The target is a DNA packaging protein from Moraxellaceae: MISPEITLDEVKKSLAITHTANDDYILSLIPTAIQHVEDDIDRPLNDAICLTADGETKLPLRQAILMMVGTLYDQRTSQQVERIYDNPAYARLTAKYRRMGV

The starting binder is a nanobody (VHH): QVQLVETGGGSVQAGDSLTLSCAASERISGVIEIGWYRQVPGKEREPVAALNAYDGKINYADSVEGRFTISRDNAKNTMYLRMSSLKPEDTAVYYCAAEVRLFGGERYDYWGQGTQVTVSS

Predicted starting complex, target first:
């Protein structure tokens, strides 16, 4: 992917954050969240199955990234990553994009 | 290791159009800013057009706004700069570059090798 999959503004809207105090921290979480989603589906997000006709990340995967950022942001620890895997909504968002055999 | 490769440079006449391509060797994650810079020999490198991860907007230099357009093909890891109404003052080496956030939160810059654009009167 040659462009950001999601923006800081999208994350802040998703988390109802209206201040700028944690902007740099949130920016640092985005690539980590994306890496987790890619690991979970065993494919890069620039795979054609993950992209709309306009070359944007499909909405379910975008929502999965937002959920992962929110998990990391709320707890500020590695524990949050493990808990997202107990969330069936996350599994539903990523299921059709998982590589066969995983 | 991500590598950026610019192509599409060349010599054209004033008023012509030209499209530059920037191909990344693999997907880039953690992009804070990505875009095009240019350098005239003896001068500092200057920003031309860049997309930022804050709001997803593209910021164009005043000298190119309305004439240059960024587009992307994420499936091919390729960014484009469409340059129209070219002027002799657009003559420069054009670089694509990405500022990213690495593992551990450190900032890092990837730069291409550059492609020459020459605009004759």
């Amino acid at each position: 992917m040659i462009s950001p999959e999601i923006t800081l503004d999208e994350v802040k809207k998703s988390l109802a954050i209206t201040h700028t105090a944690n902007d740099d921290y949130i920016l640092s979480l985005i690539p980590t969240a994306i890496q987790h989603v890619e690991d979970d589906i065993d494919r890069p997000l620039n795979d054609a199955i993950c992209l709309t006709a306009d070359g944007e990340t499909k909405l379910p995967l975008r929502q999965a990234i937002l959920m992962m950022v929110g998990t990391l942001y709320d707890q500020r620890t590695s524990q949050q990553v493990e808990r997202i895997y107990d969330n069936p909504a996350y599994a539903r968002l990523t299921a059709k994009y998982r590589r066969m055999g995983v | 290791q991500v590598q950026l490769v610019e192509t599409g440079g060349g010599s054209v006449q004033a008023g012509d159009s030209l499209t530059l391509s920037c191909a990344a060797s693999e997907r880039i994650s953690g992009v804070i800013e990505i875009g095009w810079y240019r350098q005239v020999p003896g001068k500092e490198r200057e920003p031309v057009a860049a997309l930022n991860a804050y709001d997803g907007k593209i910021n164009y230099a005043d000298s190119v706004e309305g004439r240059f357009t960024i587009s992307r093909d994420n499936a091919k890891n390729t960014m484009y700069l469409r340059m129209s109404s070219l002027k002799p003052e657009d003559t420069a080496v054009y670089y694509c570059a990405a500022e990213v956030r690495l593992f551990g939160g450190e900032r890092y810059d990837y730069w291409g090798q550059g492609t020459q654009v020459t605009v004759s009167s």

The site combines the target's N-terminal stretch, Met1 to Asp9, with a helical face running from Asp24 to Glu38 and nearby loop residues such as Asn46. The nanobody meets the N-terminal stretch with CDR1, CDR2 and framework residues Arg72, Asn74 and Asn77, while CDR3 reaches the helix. Numbering is sequential along each chain and follows no antibody scheme. All structures and binding outcomes here are computed predictions, not measurements.

The first trial, G30Y in CDR1, is predicted to be very harmful. The binder's Gly30 only grazes target Pro31, and with tyrosine there the nanobody can no longer be placed reliably. A large ring may be hard to accommodate beside the helix, or the loop may need glycine's backbone freedom.

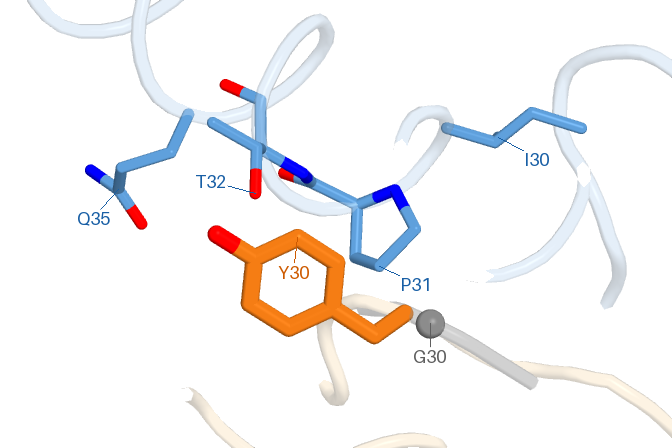
G30Y laid onto the earlier pose, with the old side chain gray, the new one orange, and target Ile30, Pro31, Thr32 and Gln35 blue. Throughout, dashed lines are the polar contacts of just the one model drawn; the text follows the consensus of the predictions, so the two can differ.

With R27T, also in CDR1, the design is predicted to bind far worse. The binder's Arg27 lies against target Met1 and Asn46 and forms salt bridges with Glu5 and Glu38, whereas the threonine variant has no dependable binding mode. Short and neutral, threonine presumably lacks both the reach and the charge for this acidic patch.

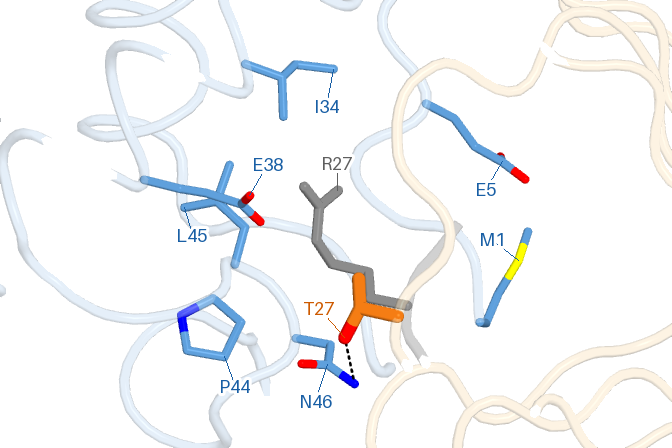
R27T with target Met1, Glu5, Glu38 and Asn46.

R101M, in CDR3, comes out ahead in the prediction and is carried forward. The binder's Arg101 pairs with target Asp24 and rests on Ser28; methionine gives up the salt bridge, keeps Ser28 and adds Leu27. A flexible nonpolar chain probably suits that leucine, and the binder still has Arg107 to pair with the aspartate.

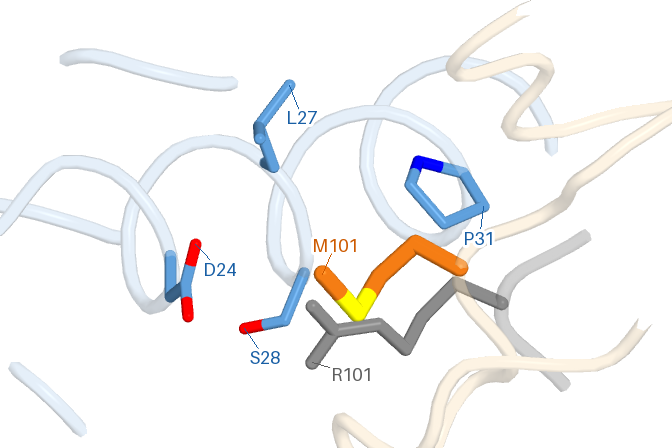
R101M with target Asp24, Leu27, Ser28 and Pro31.

R107L, in the same loop, falls far behind the best design so far in the prediction. It removes the binder's remaining salt bridge to target Asp24, and no convincing complex emerges. Leucine offers a carboxylate neither charge nor hydrogen bonds, which suggests that this ion pair anchors CDR3.

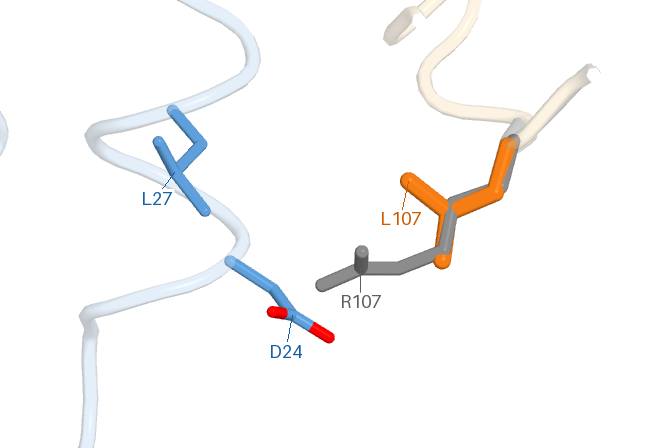
R107L laid onto the earlier pose, beside target Asp24 and Leu27.

In CDR2, D55S is predicted to be strongly harmful. The binder's Asp55 makes only marginal contact with target Thr7 and the like-charged Asp9, while serine settles against Leu8 and Leu27 in a shifted pose. CDR1 picks up contacts with target Asn46, Leu51 and Gly55, but loses the Arg27 salt bridge to target Glu38, the Ile28 backbone hydrogen bond to target Met1, and the packing of Val31 on target Pro4. Those losses seem to outweigh any relief from removing a negative charge.

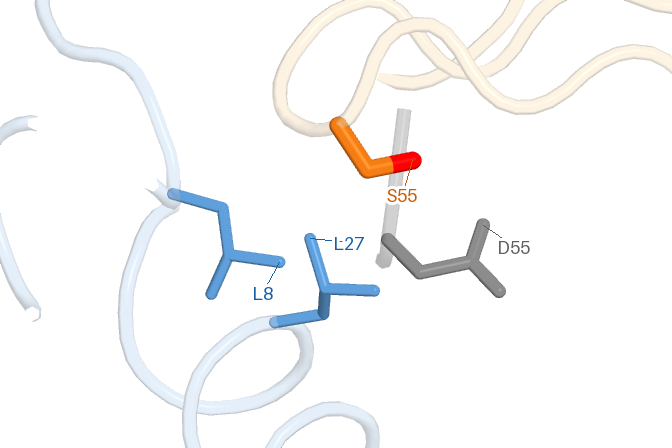
D55S with target Leu8 and Leu27, the old binder laid onto the new pose.

The L51M variant is predicted to bind much worse. Leu51 of the binder's CDR2 sits against target Pro4, and methionine leaves the docking uncertain. Both are hydrophobic, so the proline ring may need leucine's compact, branched shape.

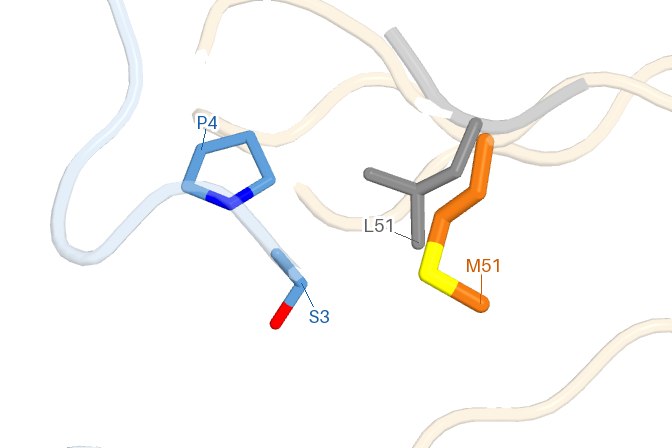
L51M laid onto the earlier pose, beside target Ser3 and Pro4.

G56N, in CDR2, comes out behind in the prediction. Asparagine packs against target Thr7, which glycine only brushes, and the binder's Arg72 moves its contact from target Ile2 to Ser3. These changes do not clearly explain the loss, though the loop may prefer glycine's flexibility.

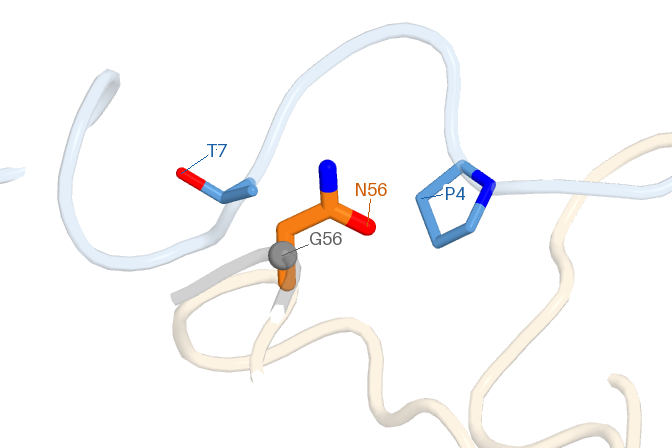
G56N with target Pro4 and Thr7.

S29L, in CDR1, is predicted to be helpful and joins R101M in the best design so far. Serine skims target Pro31, and leucine comes just within reach of both Pro31 and target Ile34. A nonpolar side chain may be more comfortable near this hydrophobic part of the helix, but such light contacts are thin evidence.

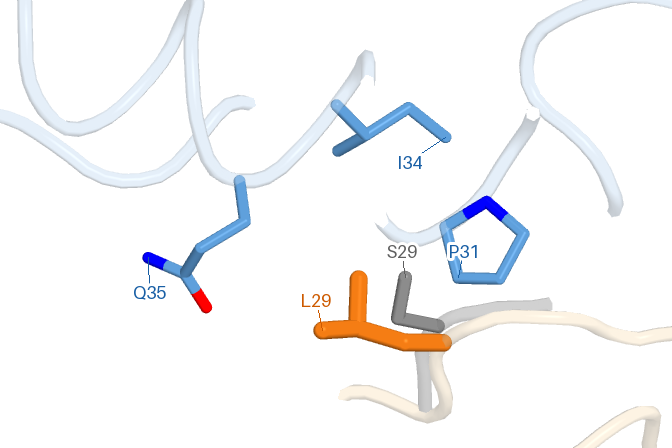
S29L with target Pro31, Ile34 and Gln35.

The prediction puts A53Y, in CDR2, far behind. Like alanine, tyrosine touches target Pro4 and makes a backbone hydrogen bond with Leu8. The differences lie elsewhere: although the binder's Leu51 gains target Ile2, its Arg27 loses target Met1, and its Ile28 loses both the backbone bond to Met1 and contact with Ile2. The added bulk may unsettle the target's N-terminus where it meets CDR1.

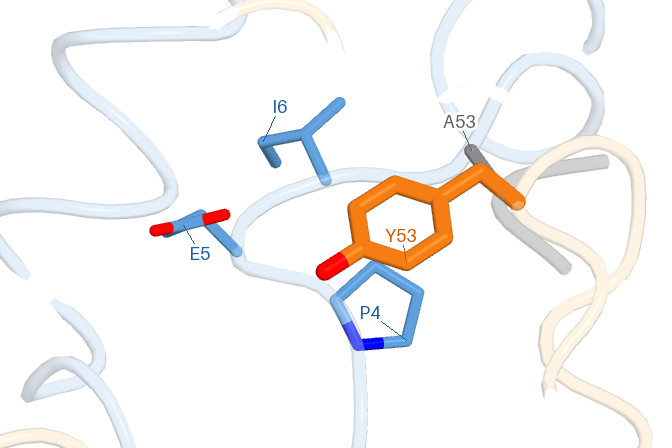
A53Y with target Pro4, Glu5 and Ile6.

With R107K, the nanobody is predicted to bind worse. Lysine preserves the salt bridge from CDR3 to target Asp24, so the contacts alone do not explain the drop. Arginine's flat guanidinium group may give better hydrogen bond geometry with the carboxylate than lysine's amine does.

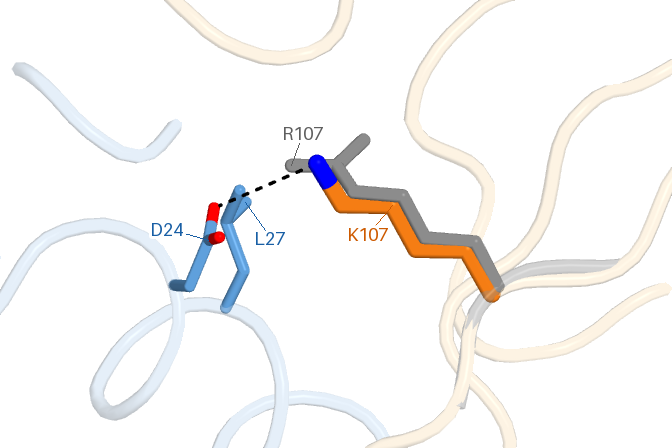
R107K with target Asp24 and Leu27.

V31I, in CDR1, is predicted to bind better and is kept alongside S29L and R101M. Valine contacts target Pro4, while isoleucine spreads across Ile2, Ser3 and Pro4, and the binder's Asn74 gains a backbone hydrogen bond to target Asn46. In exchange, binder residues Arg27, Ile28 and Leu51 give up packing on target Met1, Ile2 and Ser3, respectively. The extra carbon appears to fill space along the N-terminal stretch while preserving valine's branched shape.

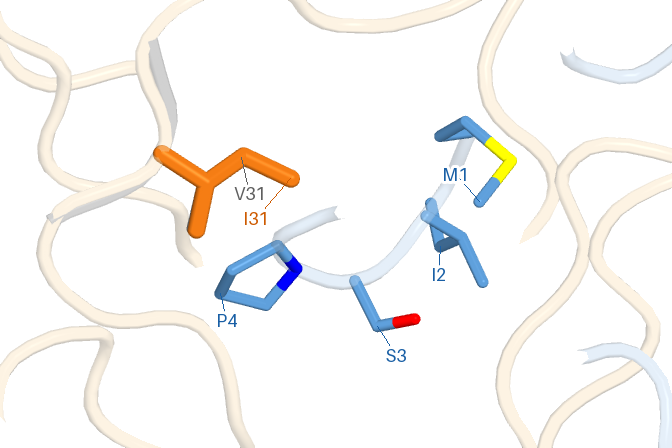
V31I with target Met1, Ile2, Ser3 and Pro4.

R107Y is predicted to do substantial harm. The salt bridge to target Asp24 dwindles to a glancing contact, the binder's Asn74 loses its backbone bond to target Asn46, and its Phe103 leaves target Pro31. Taken with leucine and lysine, this suggests that positive charge matters most at this CDR3 position, with arginine's shape adding something further.

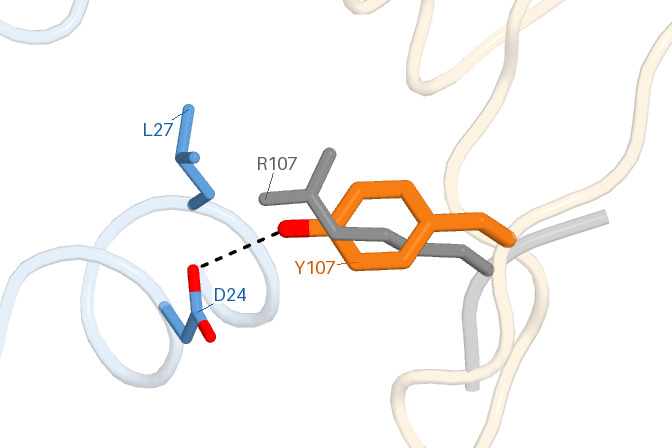
R107Y with target Asp24 and Leu27.

G30F, in CDR1, trails the best design so far in the prediction. Where glycine hardly reaches target Pro31, phenylalanine lies against target Ile30, Pro31 and Ile34. The binder's Met101 also trades target Asp24 for Pro31, and its Phe103 gains target Gln35. Both aromatic rings tried here lose to glycine, so a cost in loop conformation or crowding may exceed the value of the new packing.

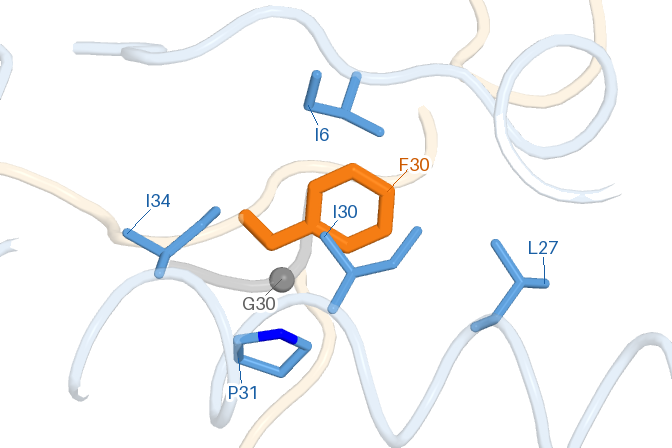
G30F with target Ile6, Leu27, Ile30, Pro31 and Ile34.

M101R, which restores the starting CDR3 residue, is predicted to be harmful. Methionine here lies along target Asp24, Leu27 and Ser28, and arginine replaces all of that with a salt bridge to Asp24. The binder's Arg107 loses its own bridge to that aspartate and its Phe103 loses target Pro31, although its Arg27 and Ile32 gain target Met1 and Leu27, respectively. The swap favors methionine in both directions, probably because packing on the helix is worth more than a second positive charge at one carboxylate.

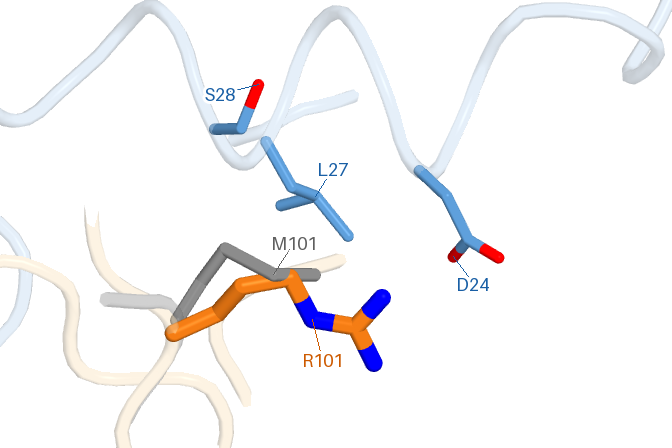
M101R with target Asp24, Leu27 and Ser28.

Y54T, in CDR2, is predicted to be harmless but brings no gain, so tyrosine stays. Threonine loses the ring's packing on target Leu8 and Leu27 while keeping the backbone hydrogen bond with Asp9. The main chain may therefore be what counts most at this position.

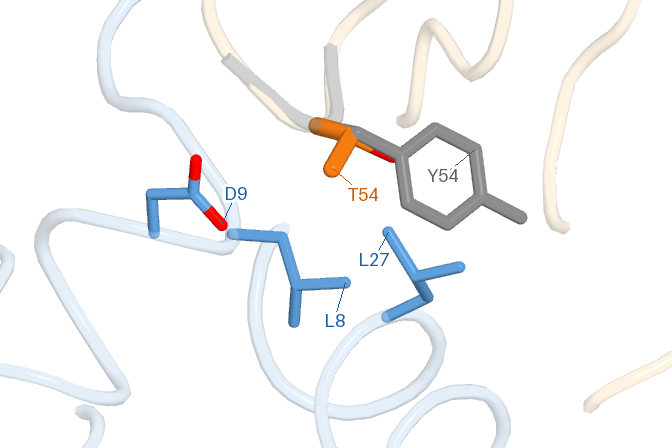
Y54T with target Leu8, Asp9 and Leu27.

I28P, in CDR1, comes out far behind in the prediction. The binder's Ile28 makes a backbone hydrogen bond with target Met1; proline loses it and rests on Ile2 instead, and the binder's Asn74 loses its backbone bond to target Asn46. Proline has no amide hydrogen and restricts the backbone, either of which could break the pairing.

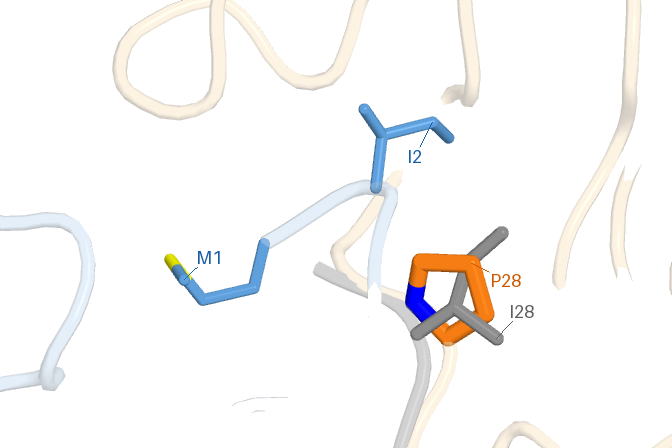
I28P with target Met1 and Ile2.

The best design overall carries S29L+V31I+R101M and is predicted to bind far better than the start, with a confidently modelled interface: QVQLVETGGGSVQAGDSLTLSCAASERILGIIEIGWYRQVPGKEREPVAALNAYDGKINYADSVEGRFTISRDNAKNTMYLRMSSLKPEDTAVYYCAAEVMLFGGERYDYWGQGTQVTVSS

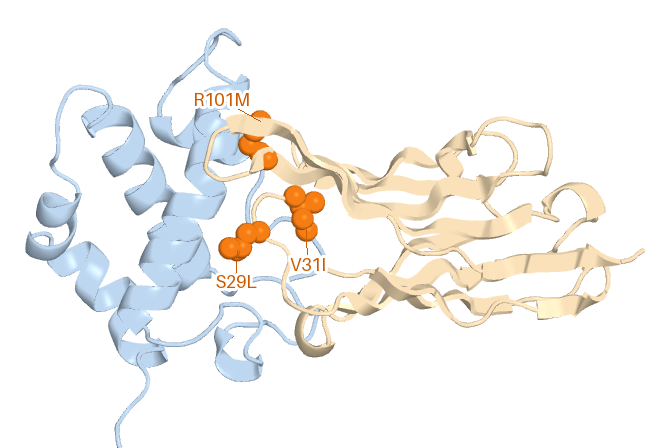
The final complex, with the target pale blue, the binder pale orange, and the side chains changed by S29L+V31I+R101M as orange spheres.

The predictions favor a binder that holds this target's N-terminal stretch through backbone hydrogen bonds and closely fitted aliphatic side chains. Binder positions 28, 53 and 54 pair with the main chain of target Met1, Leu8 and Asp9, supported by framework Asn74 and Asn77, which no trial varies. Around target Pro4, the preferred binder residues are isoleucine at 31, leucine at 51 and a small alanine at 53, while 54 accepts threonine as well as tyrosine.

Along the helix, they favor binder arginines at 27 and 107 to meet target Glu38 and Asp24, with nonpolar residues between: Met101 on target Leu27 and Ser28, and Leu29 near target Pro31, where the unvaried Phe103 of the binder also sits. They argue against removing either arginine or returning one to 101, putting aromatic rings at 30 or 53, placing proline at 28, and changing the binder's Asp55 to serine or Gly56 to asparagine. An edit that adds local contacts can still lower predicted binding, especially when the hold on the target's N-terminus loosens.